The target was an ACT domain-containing protein from Pedobacter.

Target sequence: MSRYITIISTIIESGSDTGLIALAAAGLQDISEWSIDLEDCDKVIRIVSAKDISNEFCEKLALFGIKASVMQIFDDRYHLM

Starting nanobody, numbered sequentially along the chain: QVQLQESGGGLVQPGGSLRLSCAASGSISSISSMGWYRQTPGNQRELVATIIGSGLTDYADSLKGRFTISRENAENTVYLQMNSLKPEDTAIYYCKYMKRLGRNRARAYWGQGTQVTVSS

In silico complex, binder last:
Amino acid sequence: MSRYITIISTIIESGSDTGLIALAAAGLQDISEWSIDLEDCDKVIRIVSAKDISNEFCEKLALFGIKASVMQIFDDRYHLM
Amino acid sequence: QVQLQESGGGLVQPGGSLRLSCAASGSISSISSMGWYRQTPGNQRELVATIIGSGLTDYADSLKGRFTISRENAENTVYLQMNSLKPEDTAIYYCKYMKRLGRNRARAYWGQGTQVTVSS
Repeated sequence: MSRYITIISTIIESGSDTGLIALAAAGLQDISEWSIDLEDCDKVIRIVSAKDISNEFCEKLALFGIKASVMQIFDDRYHLM
Repeated sequence: QVQLQESGGGLVQPGGSLRLSCAASGSISSISSMGWYRQTPGNQRELVATIIGSGLTDYADSLKGRFTISRENAENTVYLQMNSLKPEDTAIYYCKYMKRLGRNRARAYWGQGTQVTVSS
């Protein structure tokens, strides 16, 4: 089955941005898991999804006023066959 | 282990109302998110509404104003109030729970779905 891992850097200035990140992730059905490294200066978000949702997720964050950049996308379908 | 129980679906006439509920087993923290998606045969699931513990909500644009998502503060339950129902609202409605695992992680769980049928 398809499994994408998307690594995103963000500019997060407050704890309220974490709630908006959660709302953005909750609105995309293909996301099965996400995490954020709040200790990192880039506040890197890791998303696990069934489809490549990188553009959709970044668009959602932009609507919420959060700047984000896709750092990397892994397609690991070949590891799960 | 998280189990989700949807209820409130059924048959309703056009113009009618239904209230869906989704109860999660176990503990729901205030930072978890829950929401509703719907699916018709041959189509992808589409967002209906989501809510996070802070009370922020997101709706599909076409459903805004007719559908309202809410959460009881002391309960592991989320509600979807559906008003002015139309035949095109006929679908299986799924609850999705993004359970927070620790401070900064979340994982998705899906309910089994509840059928809503709008016809005369």

Every structure and binding effect described here came from prediction rather than measurement.

In the first round, Ala108Asn in the nanobody's CDR3 ranked lower than the starting design, our initial reference. Ala108 had rested against target Ser32 and shared a backbone hydrogen bond with it. The variant could not be placed reliably, so we can only infer that a larger, polar side chain fitted poorly where the backbones met.

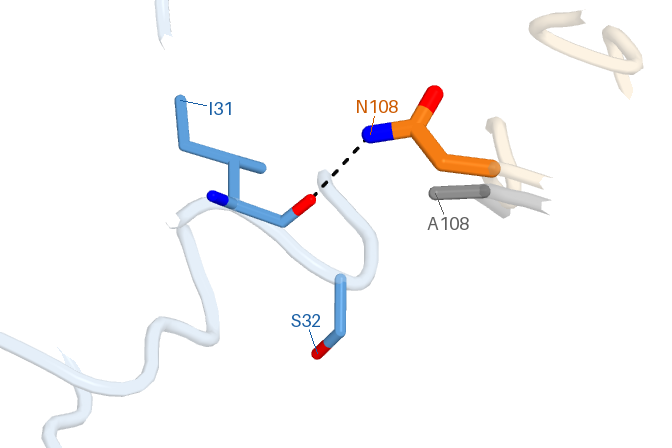
Ala108Asn beside target Ile31 and Ser32, with the old side chain in gray, the new one in orange and target residues in blue. Here and below, any dashes link polar atoms that lie close in one sampled model; a bond that most other predictions lack is treated as absent in the text.

Asn104Thr, also in CDR3, ranked about level with the reference and was set aside. Threonine kept asparagine's backbone hydrogen bond to target Ile36 and its packing against Ile36 and Leu38. Elsewhere, binder Arg100 reached target Trp34, while some CDR2 packing and the salt bridge of binder Arg103 disappeared.

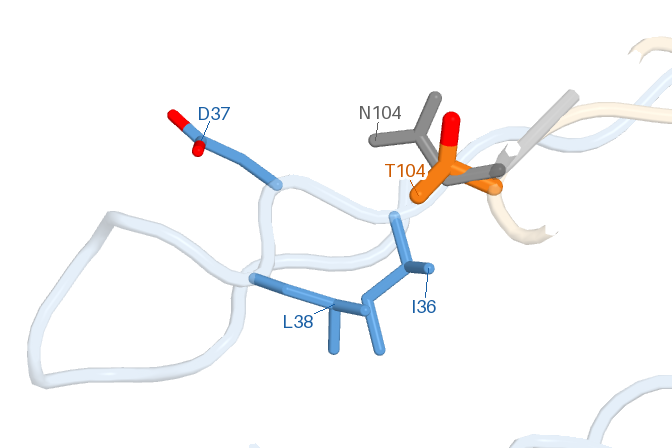
Asn104Thr with target Ile36, Asp37 and Leu38.

Next door, Arg103Asn was expected to make little difference. Arginine's salt bridge to target Glu39 vanished, asparagine found no lasting partner, and binder Leu56 left target Leu20. That salt bridge was apparently dispensable, but the reference stayed.

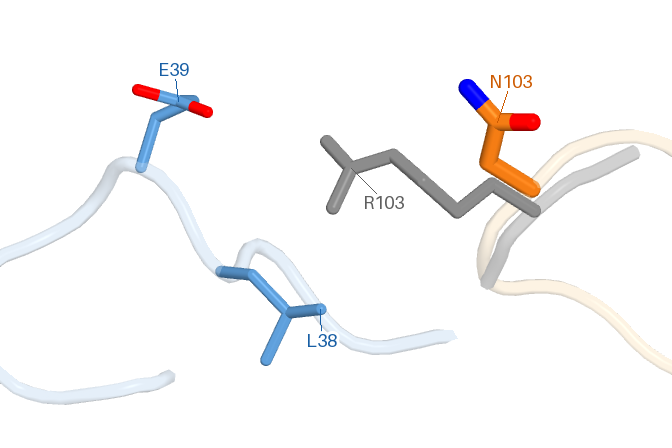
Arg103Asn near target Leu38 and Glu39.

Round four combined Met98Leu and Ala106Asp in CDR3, and the pair was expected to hurt. Met98 had only grazed target Ala26, Ile31 and Trp34, whereas Ala106 lay against Trp34 and bonded to its backbone. No dependable complex emerged. Aspartate may have been unwelcome near target Glu33, but neither substitution was tested alone.

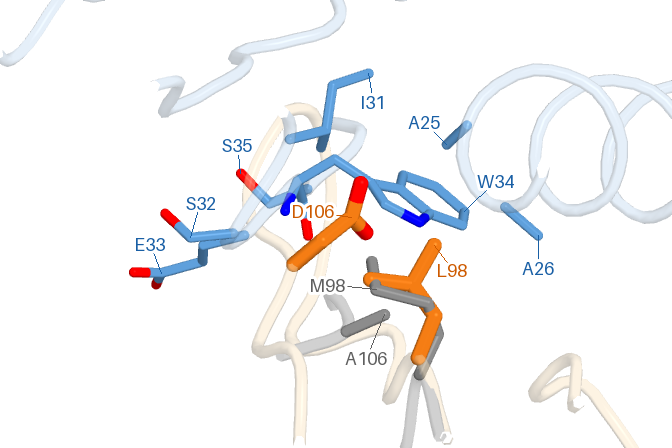
Met98Leu and Ala106Asp overlaid on the reference pose, near target Ala26, Ile31, Glu33 and Trp34.

Ser33Arg, in CDR1, ranked lower. The serine had just brushed Ala26 on a target helix, and with arginine the binding arrangement became uncertain. A long, charged side chain probably suited this nonpolar surface badly.

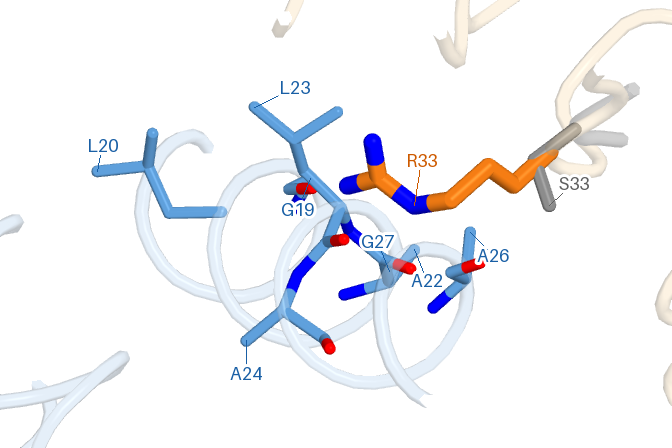
Ser33Arg overlaid on the reference pose, facing target Ala22, Leu23 and Ala26.

Moving to CDR2, Thr57Leu was expected to hurt. Threonine had made only glancing contact with target Leu23, and the variant had no trustworthy placement. So marginal a contact did not explain the loss.

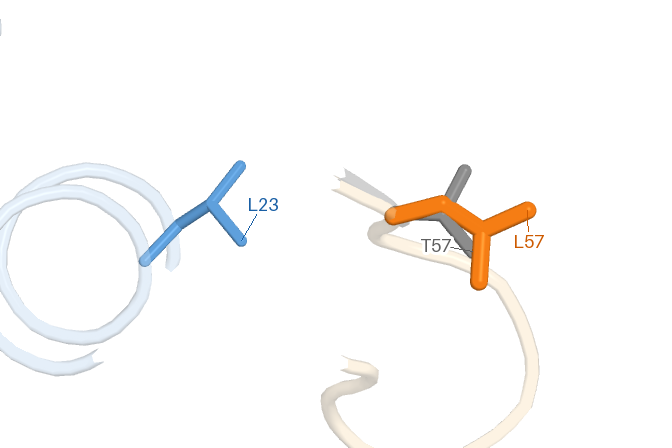
Thr57Leu near target Leu23.

A lower ranking followed Asp58Ser, in the same loop. Aspartate had leaned on target Leu23 and formed a salt bridge with Lys60. The variant's position was unresolved, but short, neutral serine could not supply that charge pairing, which plausibly mattered.

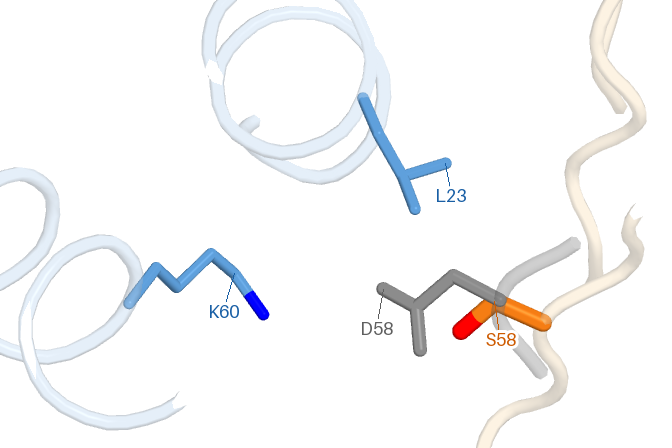
Asp58Ser with target Leu23 and Lys60.

Round eight paired Met98Tyr with Asn104Trp and left the ranking essentially unchanged. Where methionine had hardly touched, tyrosine hydrogen-bonded to the backbone of target Ala25 and Ile31 and pressed against Ala25, Ala26 and Trp34. Tryptophan kept asparagine's contacts and added target Thr18. There was evidently room for aromatic rings, but the extra contact brought no predicted advantage, and the pair was dropped.

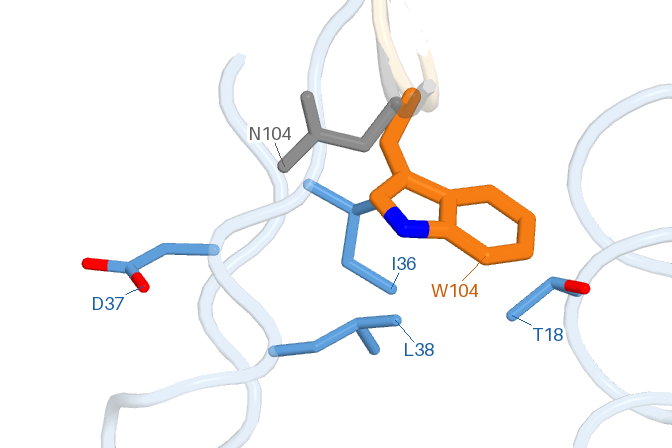
Asn104Trp with target Thr18, Ile36, Asp37 and Leu38.

Ala106Gln was expected to help, and it became the new reference. Glutamine preserved alanine's backbone pairing and packing with target Trp34 and added a further hydrogen bond to that residue. Meanwhile, binder Lys96 moved a hydrogen bond from the backbone of target Ile31 to that of Ala26. Glutamine's long, neutral amide probably supplied a polar contact without disturbing the paired backbones.

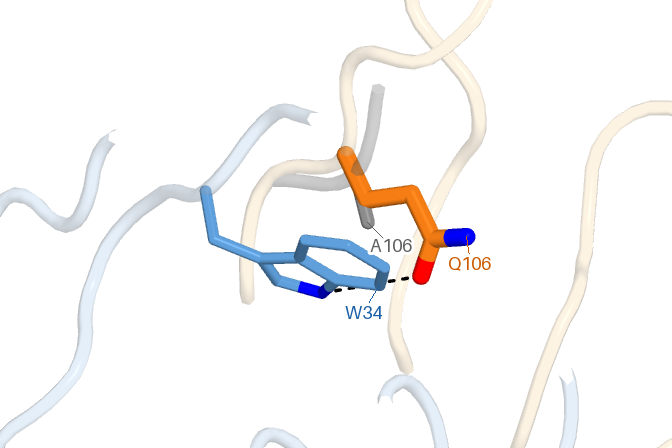
Ala106Gln against target Trp34.

In round ten, Arg107Leu in CDR3 ranked far lower. Arginine had lain along target Glu33 and formed a salt bridge with it. Leucine offered a greasy surface and no countercharge, and the complex could no longer be modelled with confidence.

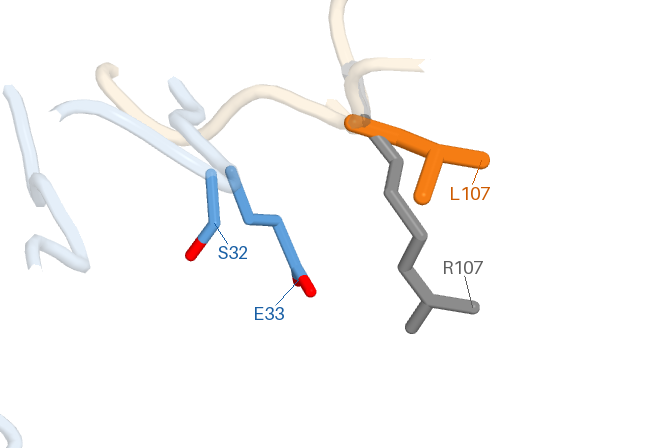
Arg107Leu overlaid on the reference pose, beside target Ser32 and Glu33.

Arg107Asn, at the same position, was expected to hurt badly. It too removed the salt bridge to target Glu33 and left the placement in doubt. With a polar and a nonpolar replacement both faring poorly, arginine's charge and reach seemed to be what counted.

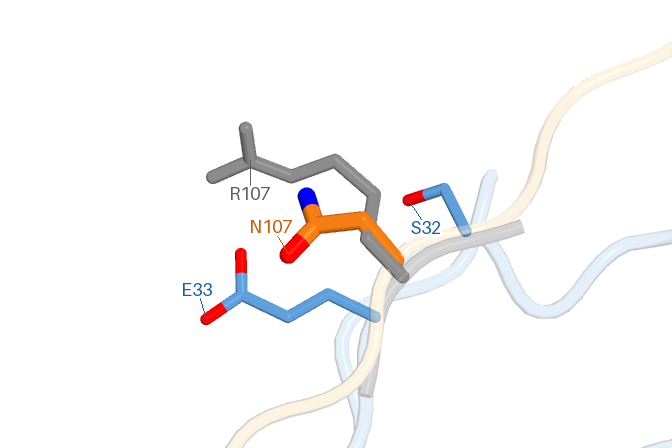
Arg107Asn beside target Ser32 and Glu33.

Arg103Glu ranked higher and joined Gln106 in the reference. The salt bridge to target Glu39 was lost, and glutamate made no persistent contact of its own. As with asparagine earlier, the bridge appeared unnecessary, but the contacts did not explain why an acid was preferred.

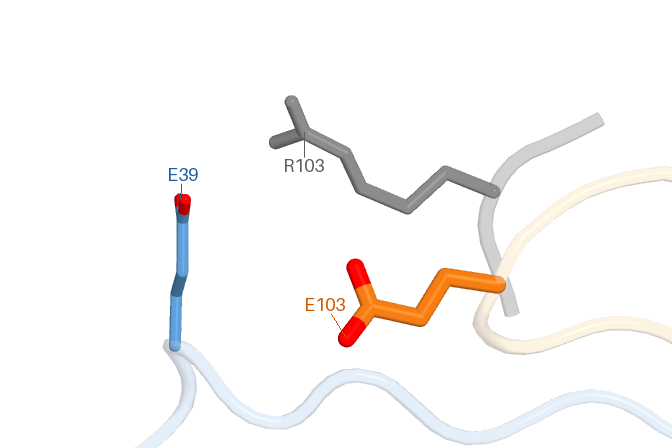
Arg103Glu near target Glu39.

Thr50Leu, in CDR2, was expected to hurt. Threonine had touched target Ala26, and leucine extended this to Leu23 and Gly27. Binder Arg45 gained a backbone hydrogen bond to target Gln29, but binder Leu47 lost target Gly27, and binder Gln106 lost its added bond to target Trp34. The extra bulk may have shifted the nanobody at the expense of better contacts.

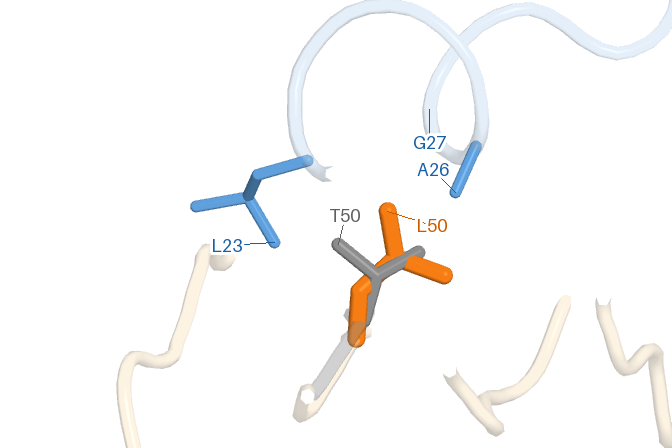
Thr50Leu against target Leu23, Ala26 and Gly27.

Round fourteen revisited Asn104Thr, which now ranked lower. This time the backbone bond to target Ile36 and the packing on Ile36 and Leu38 gave way to faint contact with Trp34, Ser35 and Ile36. The loop now carried Glu103 and Gln106, so tolerance for threonine seemed to depend on its neighbors.

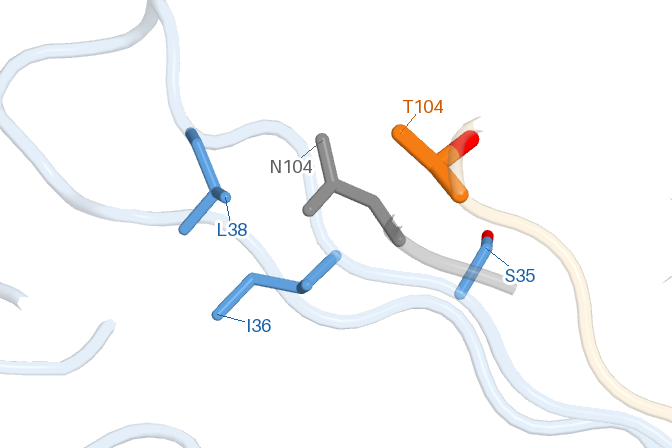
Asn104Thr near target Ser35, Ile36 and Leu38.

Together, Ile52Val in CDR2 and Ala108Val in CDR3 ranked far lower. Ile52 had covered target Gly19 and Leu23, and Ala108 had paired with target Ser32. No reliable arrangement was found. Shorter reach at 52 or crowding at 108 could have been responsible.

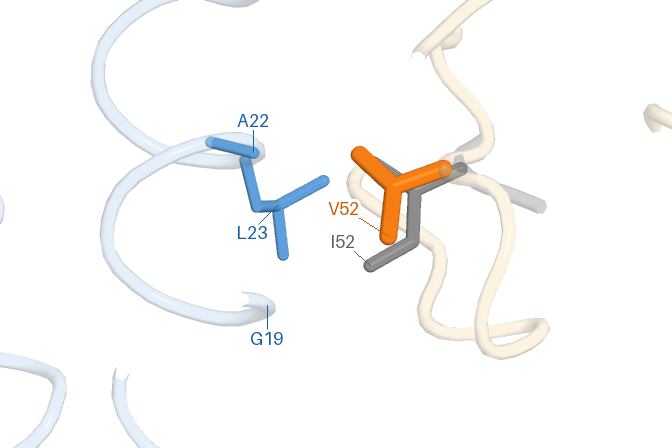
Ile52Val with target Gly19, Ala22 and Leu23.

Ser33Val with Ala108Val was expected to hurt substantially. Ser33 had skimmed target Ala22 and Ala26, Ala108 had sat against target Ser32, and again the complex was uncertain. Every variant that enlarged position 108 had now ranked lower, suggesting a tight space, although valine there was never tested alone.

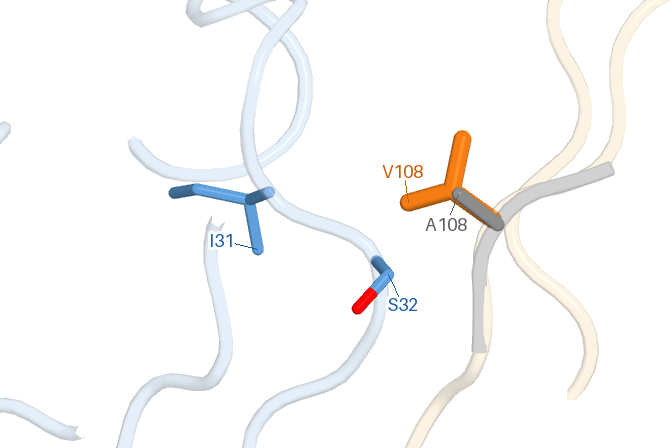
Ala108Val beside target Ile31 and Ser32.

Round seventeen combined Ser33Pro with Thr50Leu, ranked higher and supplied the new reference. Proline turned serine's faint touch into packing against target Ala22, Leu23 and Ala26. Leu50 contacted only target Ala26, which binder Lys96 now also leaned on. Binder Tyr37 gave up its bond to target Gln29, and binder Leu47 and Asp58 lost some packing.

Since Thr50Leu alone had ranked lower, proline made the difference in this background, probably by fitting its compact, nonpolar ring against the helix. Whether it needed the leucine remained untested.

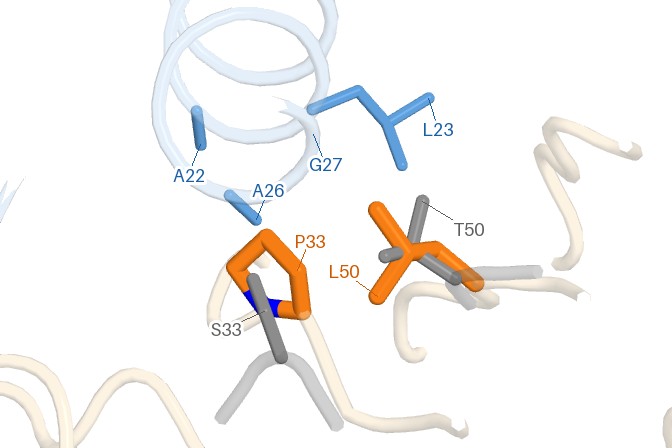
Ser33Pro and Thr50Leu facing target Ala22, Leu23, Ala26 and Gly27.

Ile52Ser was expected to hurt. Isoleucine had covered target Gly19 and Leu23, while serine scarcely reached Leu23. Binder Leu50 picked up target Leu23, and binder Tyr37 regained its bond to target Gln29, but these apparently could not make up for the lost hydrophobic cover.

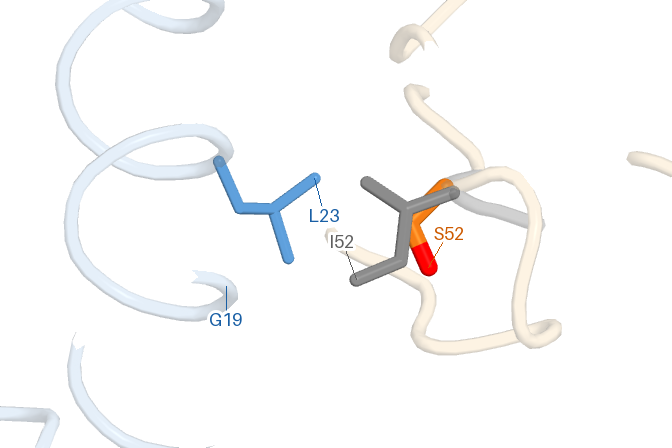
Ile52Ser near target Gly19 and Leu23.

With Leu50Phe, the design ranked far lower. Phenylalanine still touched target Ala26, and the binder's framework gained contacts with target Gly27 and Gln29, but binder Pro33 lost all its packing against the helix. The large ring probably held the proline away from the surface.

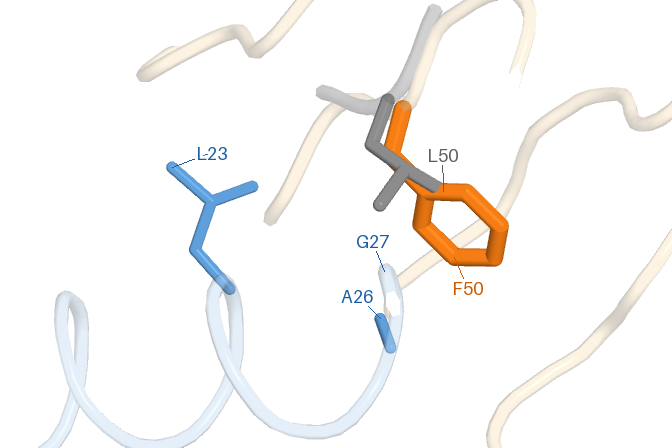
Leu50Phe with target Leu23, Ala26 and Gly27.

The best design overall was therefore the one from round seventeen, carrying Ser33Pro, Thr50Leu, Arg103Glu and Ala106Gln. It ranked far higher than the start, with moderate confidence in its predicted interface.

Final sequence: QVQLQESGGGLVQPGGSLRLSCAASGSISSISPMGWYRQTPGNQRELVALIIGSGLTDYADSLKGRFTISRENAENTVYLQMNSLKPEDTAIYYCKYMKRLGENRQRAYWGQGTQVTVSS

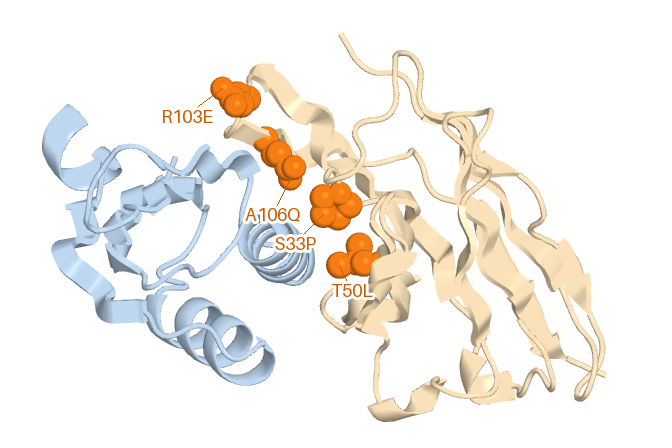
The whole final complex, with the target in pale blue, the binder in pale orange and the side chains changed from the start as orange spheres.

So what did this target want? Along its strand from Ser32 to Ile36, the predictions favored backbone pairing through binder positions 104, 106 and 108. They preferred small alanine at 108, glutamine at 106 against target Trp34, and arginine at 107 opposite target Glu33. Asparagine held its place at 104, and glutamate was favored at 103 without a steady contact.

Against the target helix bearing Gly19, Leu23 and Ala26, the predictions favored nonpolar side chains of matched size: Pro33 together with Leu50, and Ile52. Binder Asp58 paired with target Lys60. Binder Tyr37 and Lys96 bonded to the target backbone around Ala26 to Leu28, though neither was varied.

The predictions argued against bulk at binder position 108, arginine at 33, phenylalanine at 50, serine at 52, leucine at 57, and removing the charge at 58 or 107. Added contacts were not enough on their own, particularly when they displaced existing ones.